Client: The target is holo-[acyl-carrier-protein] synthase from Gammaproteobacteria: MIYGLGVDIIQIVRVARALERTPALATRILTPAEYQLFQQTRDPVRFLAKRFAAKEAVVKALGTGIGQGVGWQQMQIDKTPQGRPCVALTGHAQQLAEQFQIRAWHLSYSDEKDYVVATAIAES

The starting minibinder is: NNELRRRLRRYRPSFQLLIDVAELTDSERVFDMIERAFDDLLSTARRSATGSESDRRFIDAVLAARDLFREIRAKKQQ

Predicted structure:
Amino acid sequence: MIYGLGVDIIQIVRVARALERTPALATRILTPAEYQLFQQTRDPVRFLAKRFAAKEAVVKALGTGIGQGVGWQQMQIDKTPQGRPCVALTGHAQQLAEQFQIRAWHLSYSDEKDYVVATAIAES
Amino acid sequence: NNELRRRLRRYRPSFQLLIDVAELTDSERVFDMIERAFDDLLSTARRSATGSESDRRFIDAVLAARDLFREIRAKKQQ
Repeated sequence: MIYGLGVDIIQIVRVARALERTPALATRILTPAEYQLFQQTRDPVRFLAKRFAAKEAVVKALGTGIGQGVGWQQMQIDKTPQGRPCVALTGHAQQLAEQFQIRAWHLSYSDEKDYVVATAIAES
Repeated sequence: NNELRRRLRRYRPSFQLLIDVAELTDSERVFDMIERAFDDLLSTARRSATGSESDRRFIDAVLAARDLFREIRAKKQQ
């Protein structure tokens, strides 16, 4: 059963401008584990854009958006051994997902030169 | 429609997930969610577009995916 779904798109140049204006943006959006990878990547702007869009899609699928106890640090975007993106929830986001009987997350993102698109499906 | 599916393959992961859900569900609520998702994508893409080839390719892919979704939805209503 589909509890919810969310889609988000971000223009990569907007992420670049946001980072330049607010360097702390990366630590606000990324978990510590994600931030370590961010510091190692050859394309940090695209890395951040992917996580930003993915997390926005997840909270849309959850039905909350960022706020009301749901924050960026409560979502970690990992990859499976097959290289597919996945999300791990903690804190209040995890509690809401459990309350909604969400049993699985399906996450995908793809990118072009200028854009990142992310889709999240909450399966109950 | 094989032609639409071929056009879709270039943006496959994000749009394929939406198409897979559309093929598996009979829920009008889920169809409405997918419809809104495509509308949101198109609106954002058009606002951000500068007329580049990359922008055109992206908008075309979103339109192709939405067309495929609408075909799936229409067939299930028959």

Consultant: Every structure and binding outcome here is a prediction, with no measurement behind it.

Client: Should the binder substitutions Arg29Leu and Thr44Val go into affinity maturation?

Consultant: No; they are predicted to undermine binding. Arg29 hydrogen-bonds to the backbone of target Ile2 and Tyr3, which leucine's side chain cannot do, while Val44 keeps threonine's contact with target Ile9. Their effects can't be separated, and the start remains our reference.

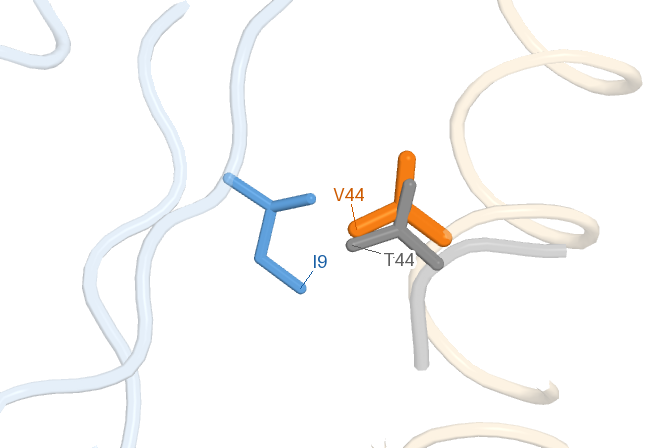
Thr44Val beside target Ile9, with the old side chain gray, the new one orange and target residues blue. Here and below, any dashes link polar atoms that lie close in one sampled model; the text counts only contacts that most of the models share.

Client: Say whether Arg29Glu with Asp55Leu raises binding.

Consultant: It doesn't; predicted binding falls sharply. Arg29's backbone bonds and Asp55's hydrogen bond to target Tyr115 are presumably lost, but the binder can't be placed reliably enough to tell.

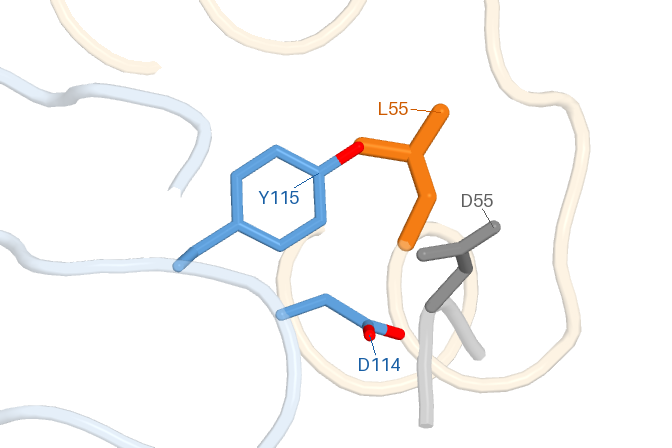
Asp55Leu with target Asp114 and Tyr115.

Client: Does the Leu41Arg variant bind more tightly than the reference?

Consultant: No, far less tightly, as modelled. Leu41, in helix 3, rests against target Val7 and Ile9. Arginine keeps those contacts and adds a salt bridge to target Asp8, but placing its charge beside hydrophobic residues and near target Lys60 probably costs more.

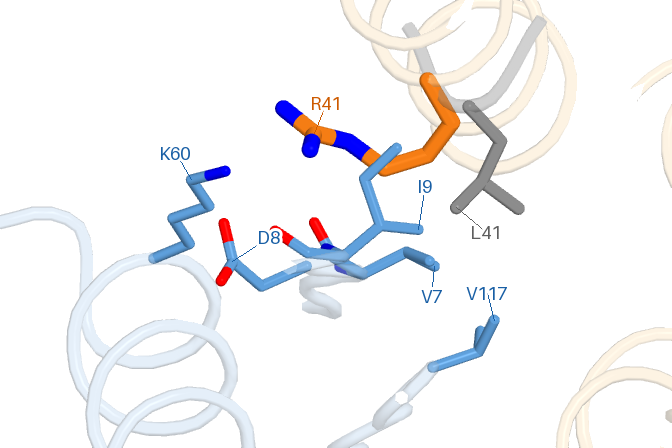
Leu41Arg among target Val7, Asp8, Ile9 and Lys60.

Client: Characterise the effect of Ser48Leu.

Consultant: Favourable: predicted binding improves. Ser48 touches target Tyr115 and makes a backbone hydrogen bond to target Gln11. Leucine instead lies against target Gln11 and Arg14, probably burying more surface along their side chains. This becomes the reference.

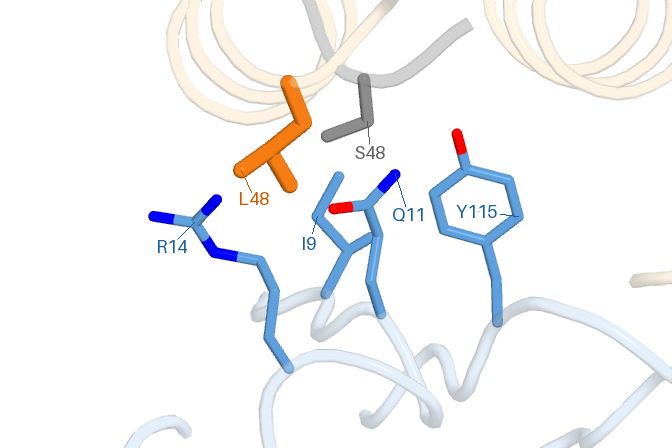
Ser48Leu with target Gln11, Arg14 and Tyr115.

Client: Should Val30Lys go forward?

Consultant: No; it is expected to undermine binding severely, and no dependable complex emerges. Val30 sits against target Ile2, a hydrophobic partner that probably suits charged lysine poorly.

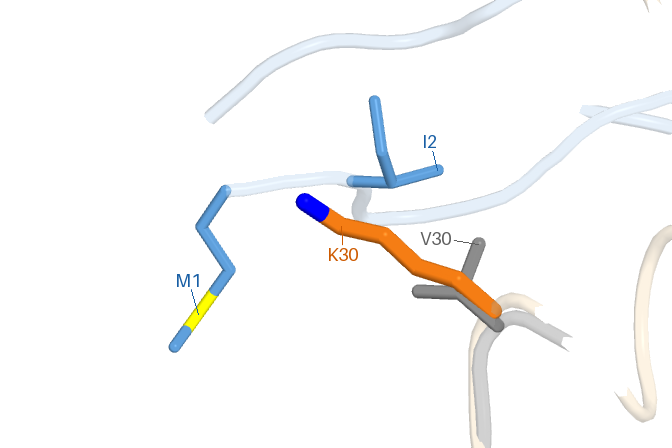
Val30Lys, laid onto the earlier pose, near target Met1 and Ile2.

Client: Do Met33Ile and Asp40Phe raise binding?

Consultant: They don't; they lower it in the prediction. Position 33 keeps target Leu5 but loses Gly4. Phe40 reaches target Val7, Asp8 and Ile9, where aspartate had no lasting contact, while binder Ser14 loses a backbone bond to target Ser108. Added contact need not mean improvement.

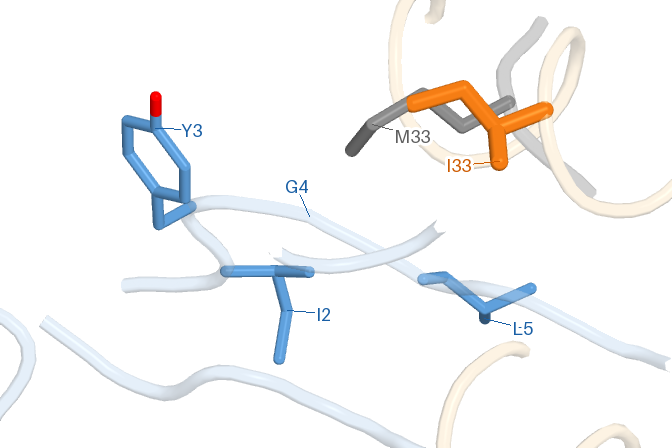
Met33Ile beside target Gly4 and Leu5.

Client: Does the Pro13Ala variant bind more tightly?

Consultant: No, about as tightly, by prediction. Alanine keeps the backbone hydrogen bond to target Ser108 and gives up proline's contact with target Ser110. New contacts from neighbouring binder residues may compensate. The reference keeps proline.

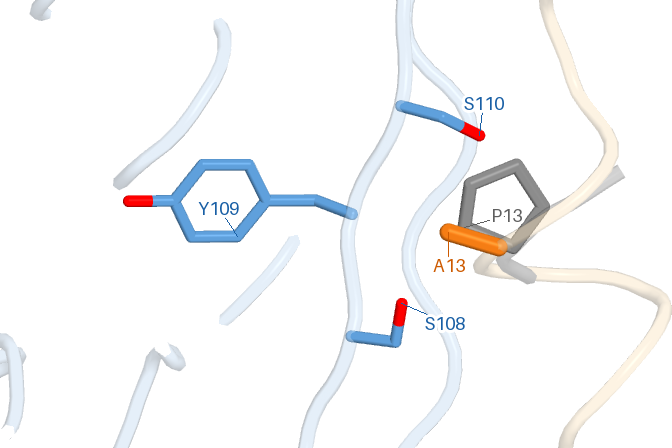
Pro13Ala beside target Ser108, Tyr109 and Ser110.

Client: Characterise Leu41Phe with Phe58Ser.

Consultant: Strongly unfavourable: computed binding suffers, and the binder docks differently. Leu41 and Phe58 both cover target Ile9 and Val117. Afterwards, Phe41 shifts toward target Leu5 and Ile121, and Ser58 meets target Ile2. Reshaping both residues probably disrupts their shared hydrophobic patch.

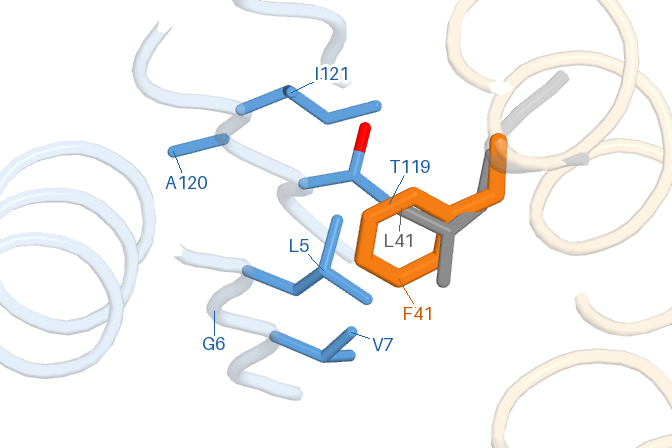
Leu41Phe, with the old binder laid onto the new pose, near target Leu5, Val7, Thr119 and Ile121.

Client: Should Ser14Asn and Arg29Glu go into maturation?

Consultant: No; predicted binding is far weaker, with no trustworthy placement. Ser14, in helix 2, hydrogen-bonds with target Ser108, Ser110, Val117 and Thr119. Asparagine may not fit that network, but Arg29Glu appeared in another severe loss and could be responsible.

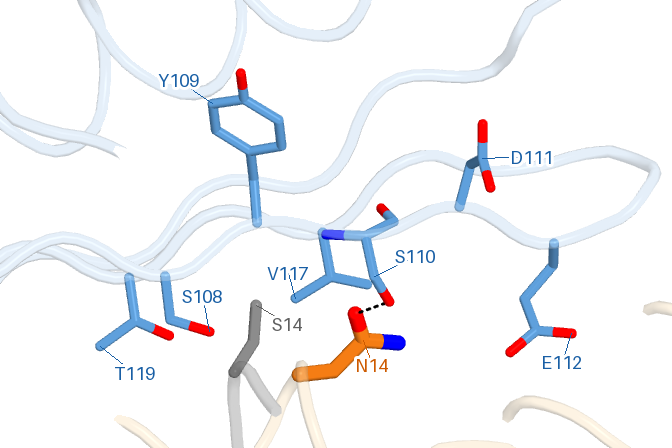
Ser14Asn with target Ser108, Ser110, Val117 and Thr119.

Client: Say whether Ser14Val with Leu17Ser raises binding.

Consultant: It doesn't; modelled binding drops steeply. Val14 touches target Tyr109, Ser110 and Val117 but makes none of serine's hydrogen bonds. Ser17 trades leucine's broad packing, including target His106, Leu107 and Thr119, for a hydrogen bond to target Ser108. Either loss could matter.

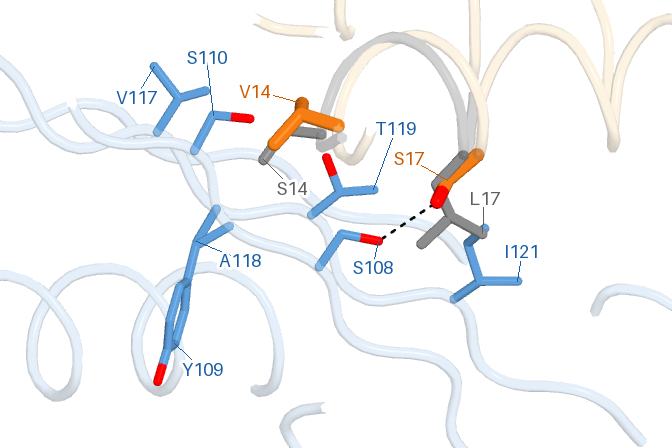
Ser14Val and Leu17Ser with target Ser108, Ser110, Val117 and Thr119.

Client: Does the variant with Ala37Tyr and Ser54Tyr bind more tightly?

Consultant: No, much less tightly in the prediction, and its position is uncertain. Ala37 faces target Val7, and Ser54 hydrogen-bonds to target Asp114. A bulky ring may crowd either site.

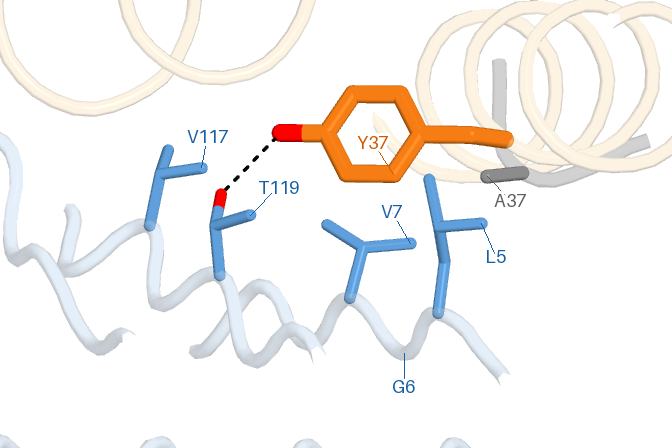
Ala37Tyr with target Leu5, Gly6 and Val7.

Client: Characterise Arg10Lys with Leu18Ser.

Consultant: Very unfavourable: predicted binding suffers and the pose changes. Loop position 10 has no consistent target contact either way. Leu18 nestles against target Val7 and Thr119, whereas serine only grazes target Ile9, so lost hydrophobic packing is the likelier cause.

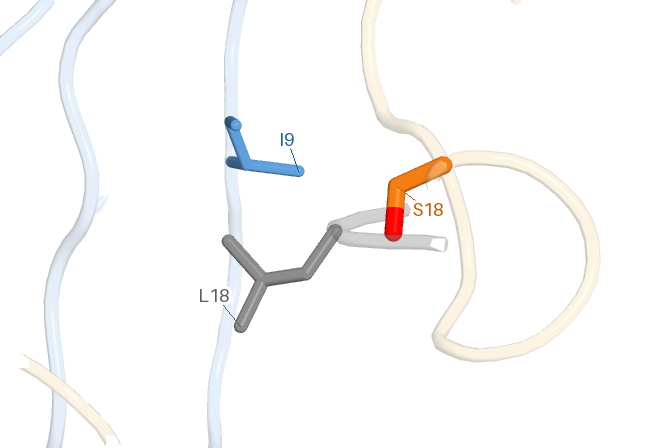
Leu18Ser near target Ile9, with the old binder laid onto the new pose.

Client: Should Pro13Lys and Ser14Tyr go forward?

Consultant: No; they are expected to weaken binding. Lys13 still touches target Ser110 but loses the backbone bond to target Ser108. Tyr14 extends along target Ser110 to Glu112 and bonds to the latter's backbone, apparently a poor exchange for serine's network.

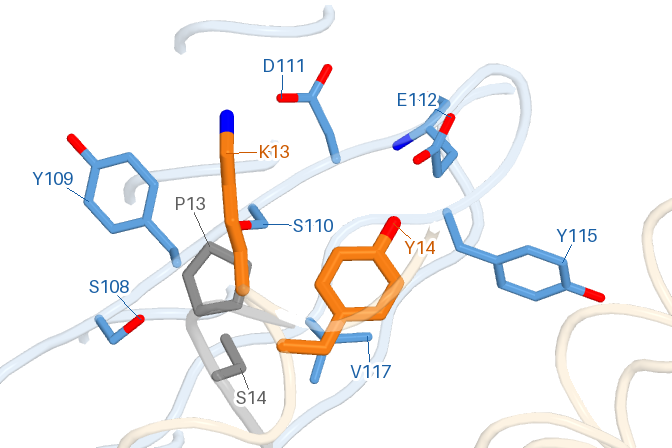
Ser14Tyr and Pro13Lys with target Ser108, Ser110, Glu112 and Val117.

Client: Say whether Val21Ala with Leu24Arg raises binding.

Consultant: It does, as predicted, and becomes the reference. Leu24 has no stable target partner, whereas Arg24 forms a salt bridge with target Glu123. Ala21 loosens valine's contact with target Ile121. The charge pair may explain the gain, though neither substitution is tested alone.

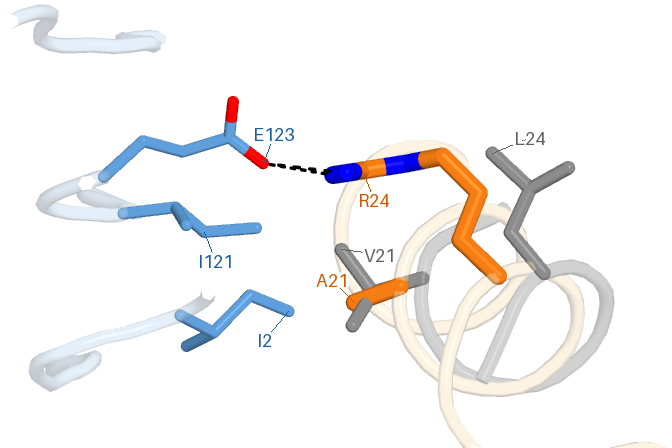
Val21Ala and Leu24Arg with target Ile2, Ile121 and Glu123.

Client: Does the variant with Phe58Ala and Val62Ile bind more tightly than that?

Consultant: Yes, more tightly, as modelled, and both are kept. In helix 4, Phe58 covers target Ile9, Glu112 and Val117, while Ala58 meets target Tyr115. Position 62, previously unengaged, now brushes target Ile9. Binder Arg10 and Tyr11 gain contact with target Glu112, and Tyr11 with target Tyr115, so removing the ring may let them settle closer.

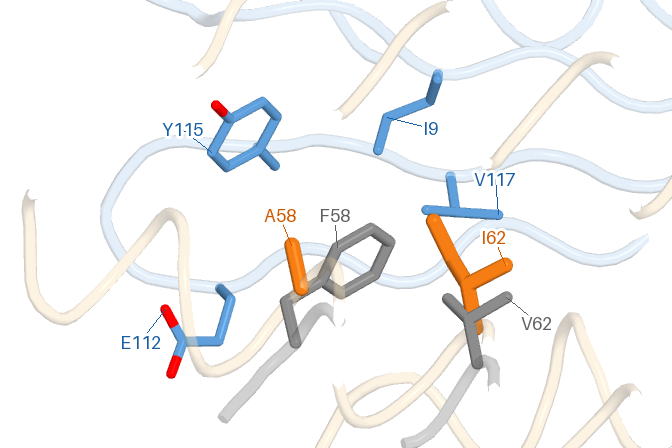
Phe58Ala and Val62Ile with target Ile9, Glu112, Tyr115 and Val117.

Client: Characterise Pro13Leu with Leu17Asn.

Consultant: Neutral: predicted binding is essentially unaltered, so the reference stands. Asn17 swaps leucine's packing for a hydrogen bond to target Thr119. Leu13 loses the bond to target Ser108 but reaches target Asp111, Glu112, Tyr115 and Val117. Gains and losses may cancel.

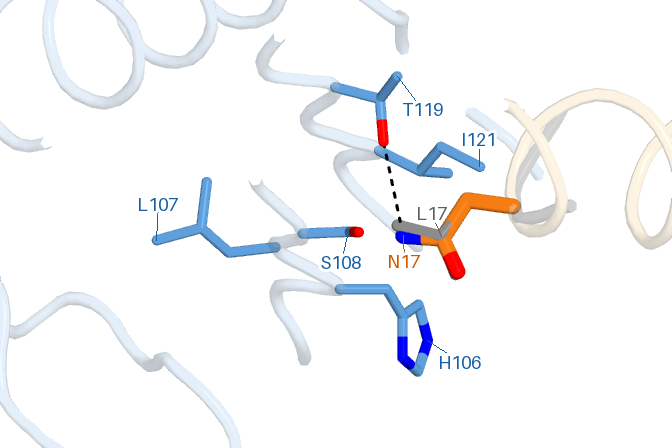
Leu17Asn with target His106, Leu107, Ser108 and Thr119.

Client: Should Pro13Asp go into maturation?

Consultant: Optional; computed binding seems unaffected, and proline stays. Aspartate only skims target Ser108 and Ser110, without proline's backbone hydrogen bond, suggesting that bond contributes little.

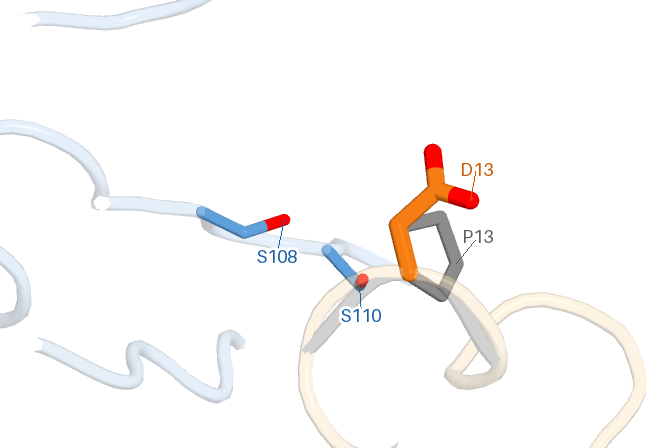
Pro13Asp beside target Ser108 and Ser110.

Client: Say whether Arg29Phe with Ala37Asp raises binding.

Consultant: It doesn't; predicted binding is roughly flat, and neither is kept. Phe29 loses arginine's hydrogen bonds and just brushes target Tyr3, while Asp37, like alanine, sits against target Val7. The contacts don't explain why this is tolerated.

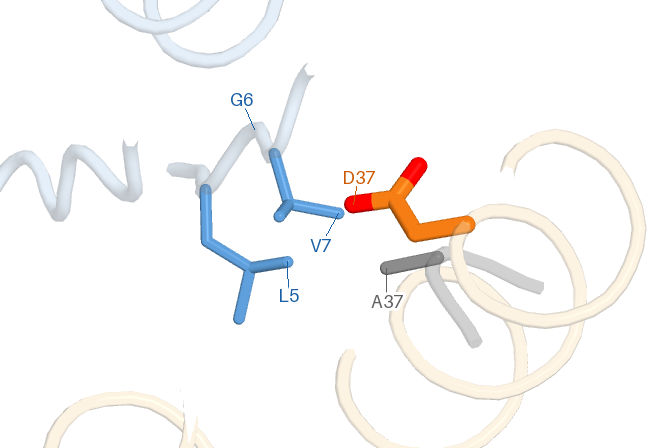
Ala37Asp beside target Leu5, Gly6 and Val7.

Client: Which design is best overall?

Consultant: The one carrying Val21Ala, Leu24Arg, Ser48Leu, Phe58Ala and Val62Ile. It is predicted to bind far better than the start, with a confidently modelled interface: NNELRRRLRRYRPSFQLLIDAAERTDSERVFDMIERAFDDLLSTARRLATGSESDRRAIDAILAARDLFREIRAKKQQ

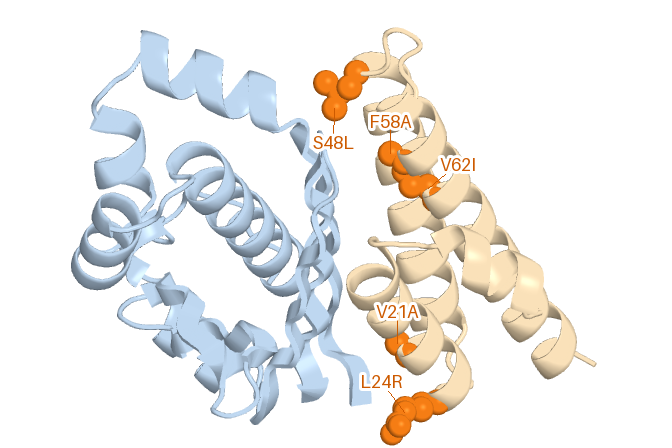
The final complex, with the target pale blue, the binder pale orange and side chains that differ from the start as orange spheres.

Client: What does this target want from a binder?

Consultant: The predictions favour hydrophobic cover for its strands: binder Leu18, Val30, Met33 and Leu41 over the stretch from target Ile2 to Ile9. They also favour a small hydrogen-bonding serine at binder position 14, by target Ser110, Val117 and Thr119, and leucine at 48, against target Gln11 and Arg14. The evidence for 14, 18 and 33 comes only from paired substitutions.

Binder Ala58 with Ile62 is favoured as a pair, as is Ala21 with Arg24, although that salt bridge isn't among the final design's steady contacts. Position 13 is permissive, and 17, 29 and 37 each tolerate a change in one pairing.

The predictions argue against lysine at 30 and arginine at 41, both positive charges on the hydrophobic face. Less certainly, they disfavour replacing Ser14, serine at 18, glutamate at 29, Phe41 combined with Ser58, and tyrosines at 37 and 54 together.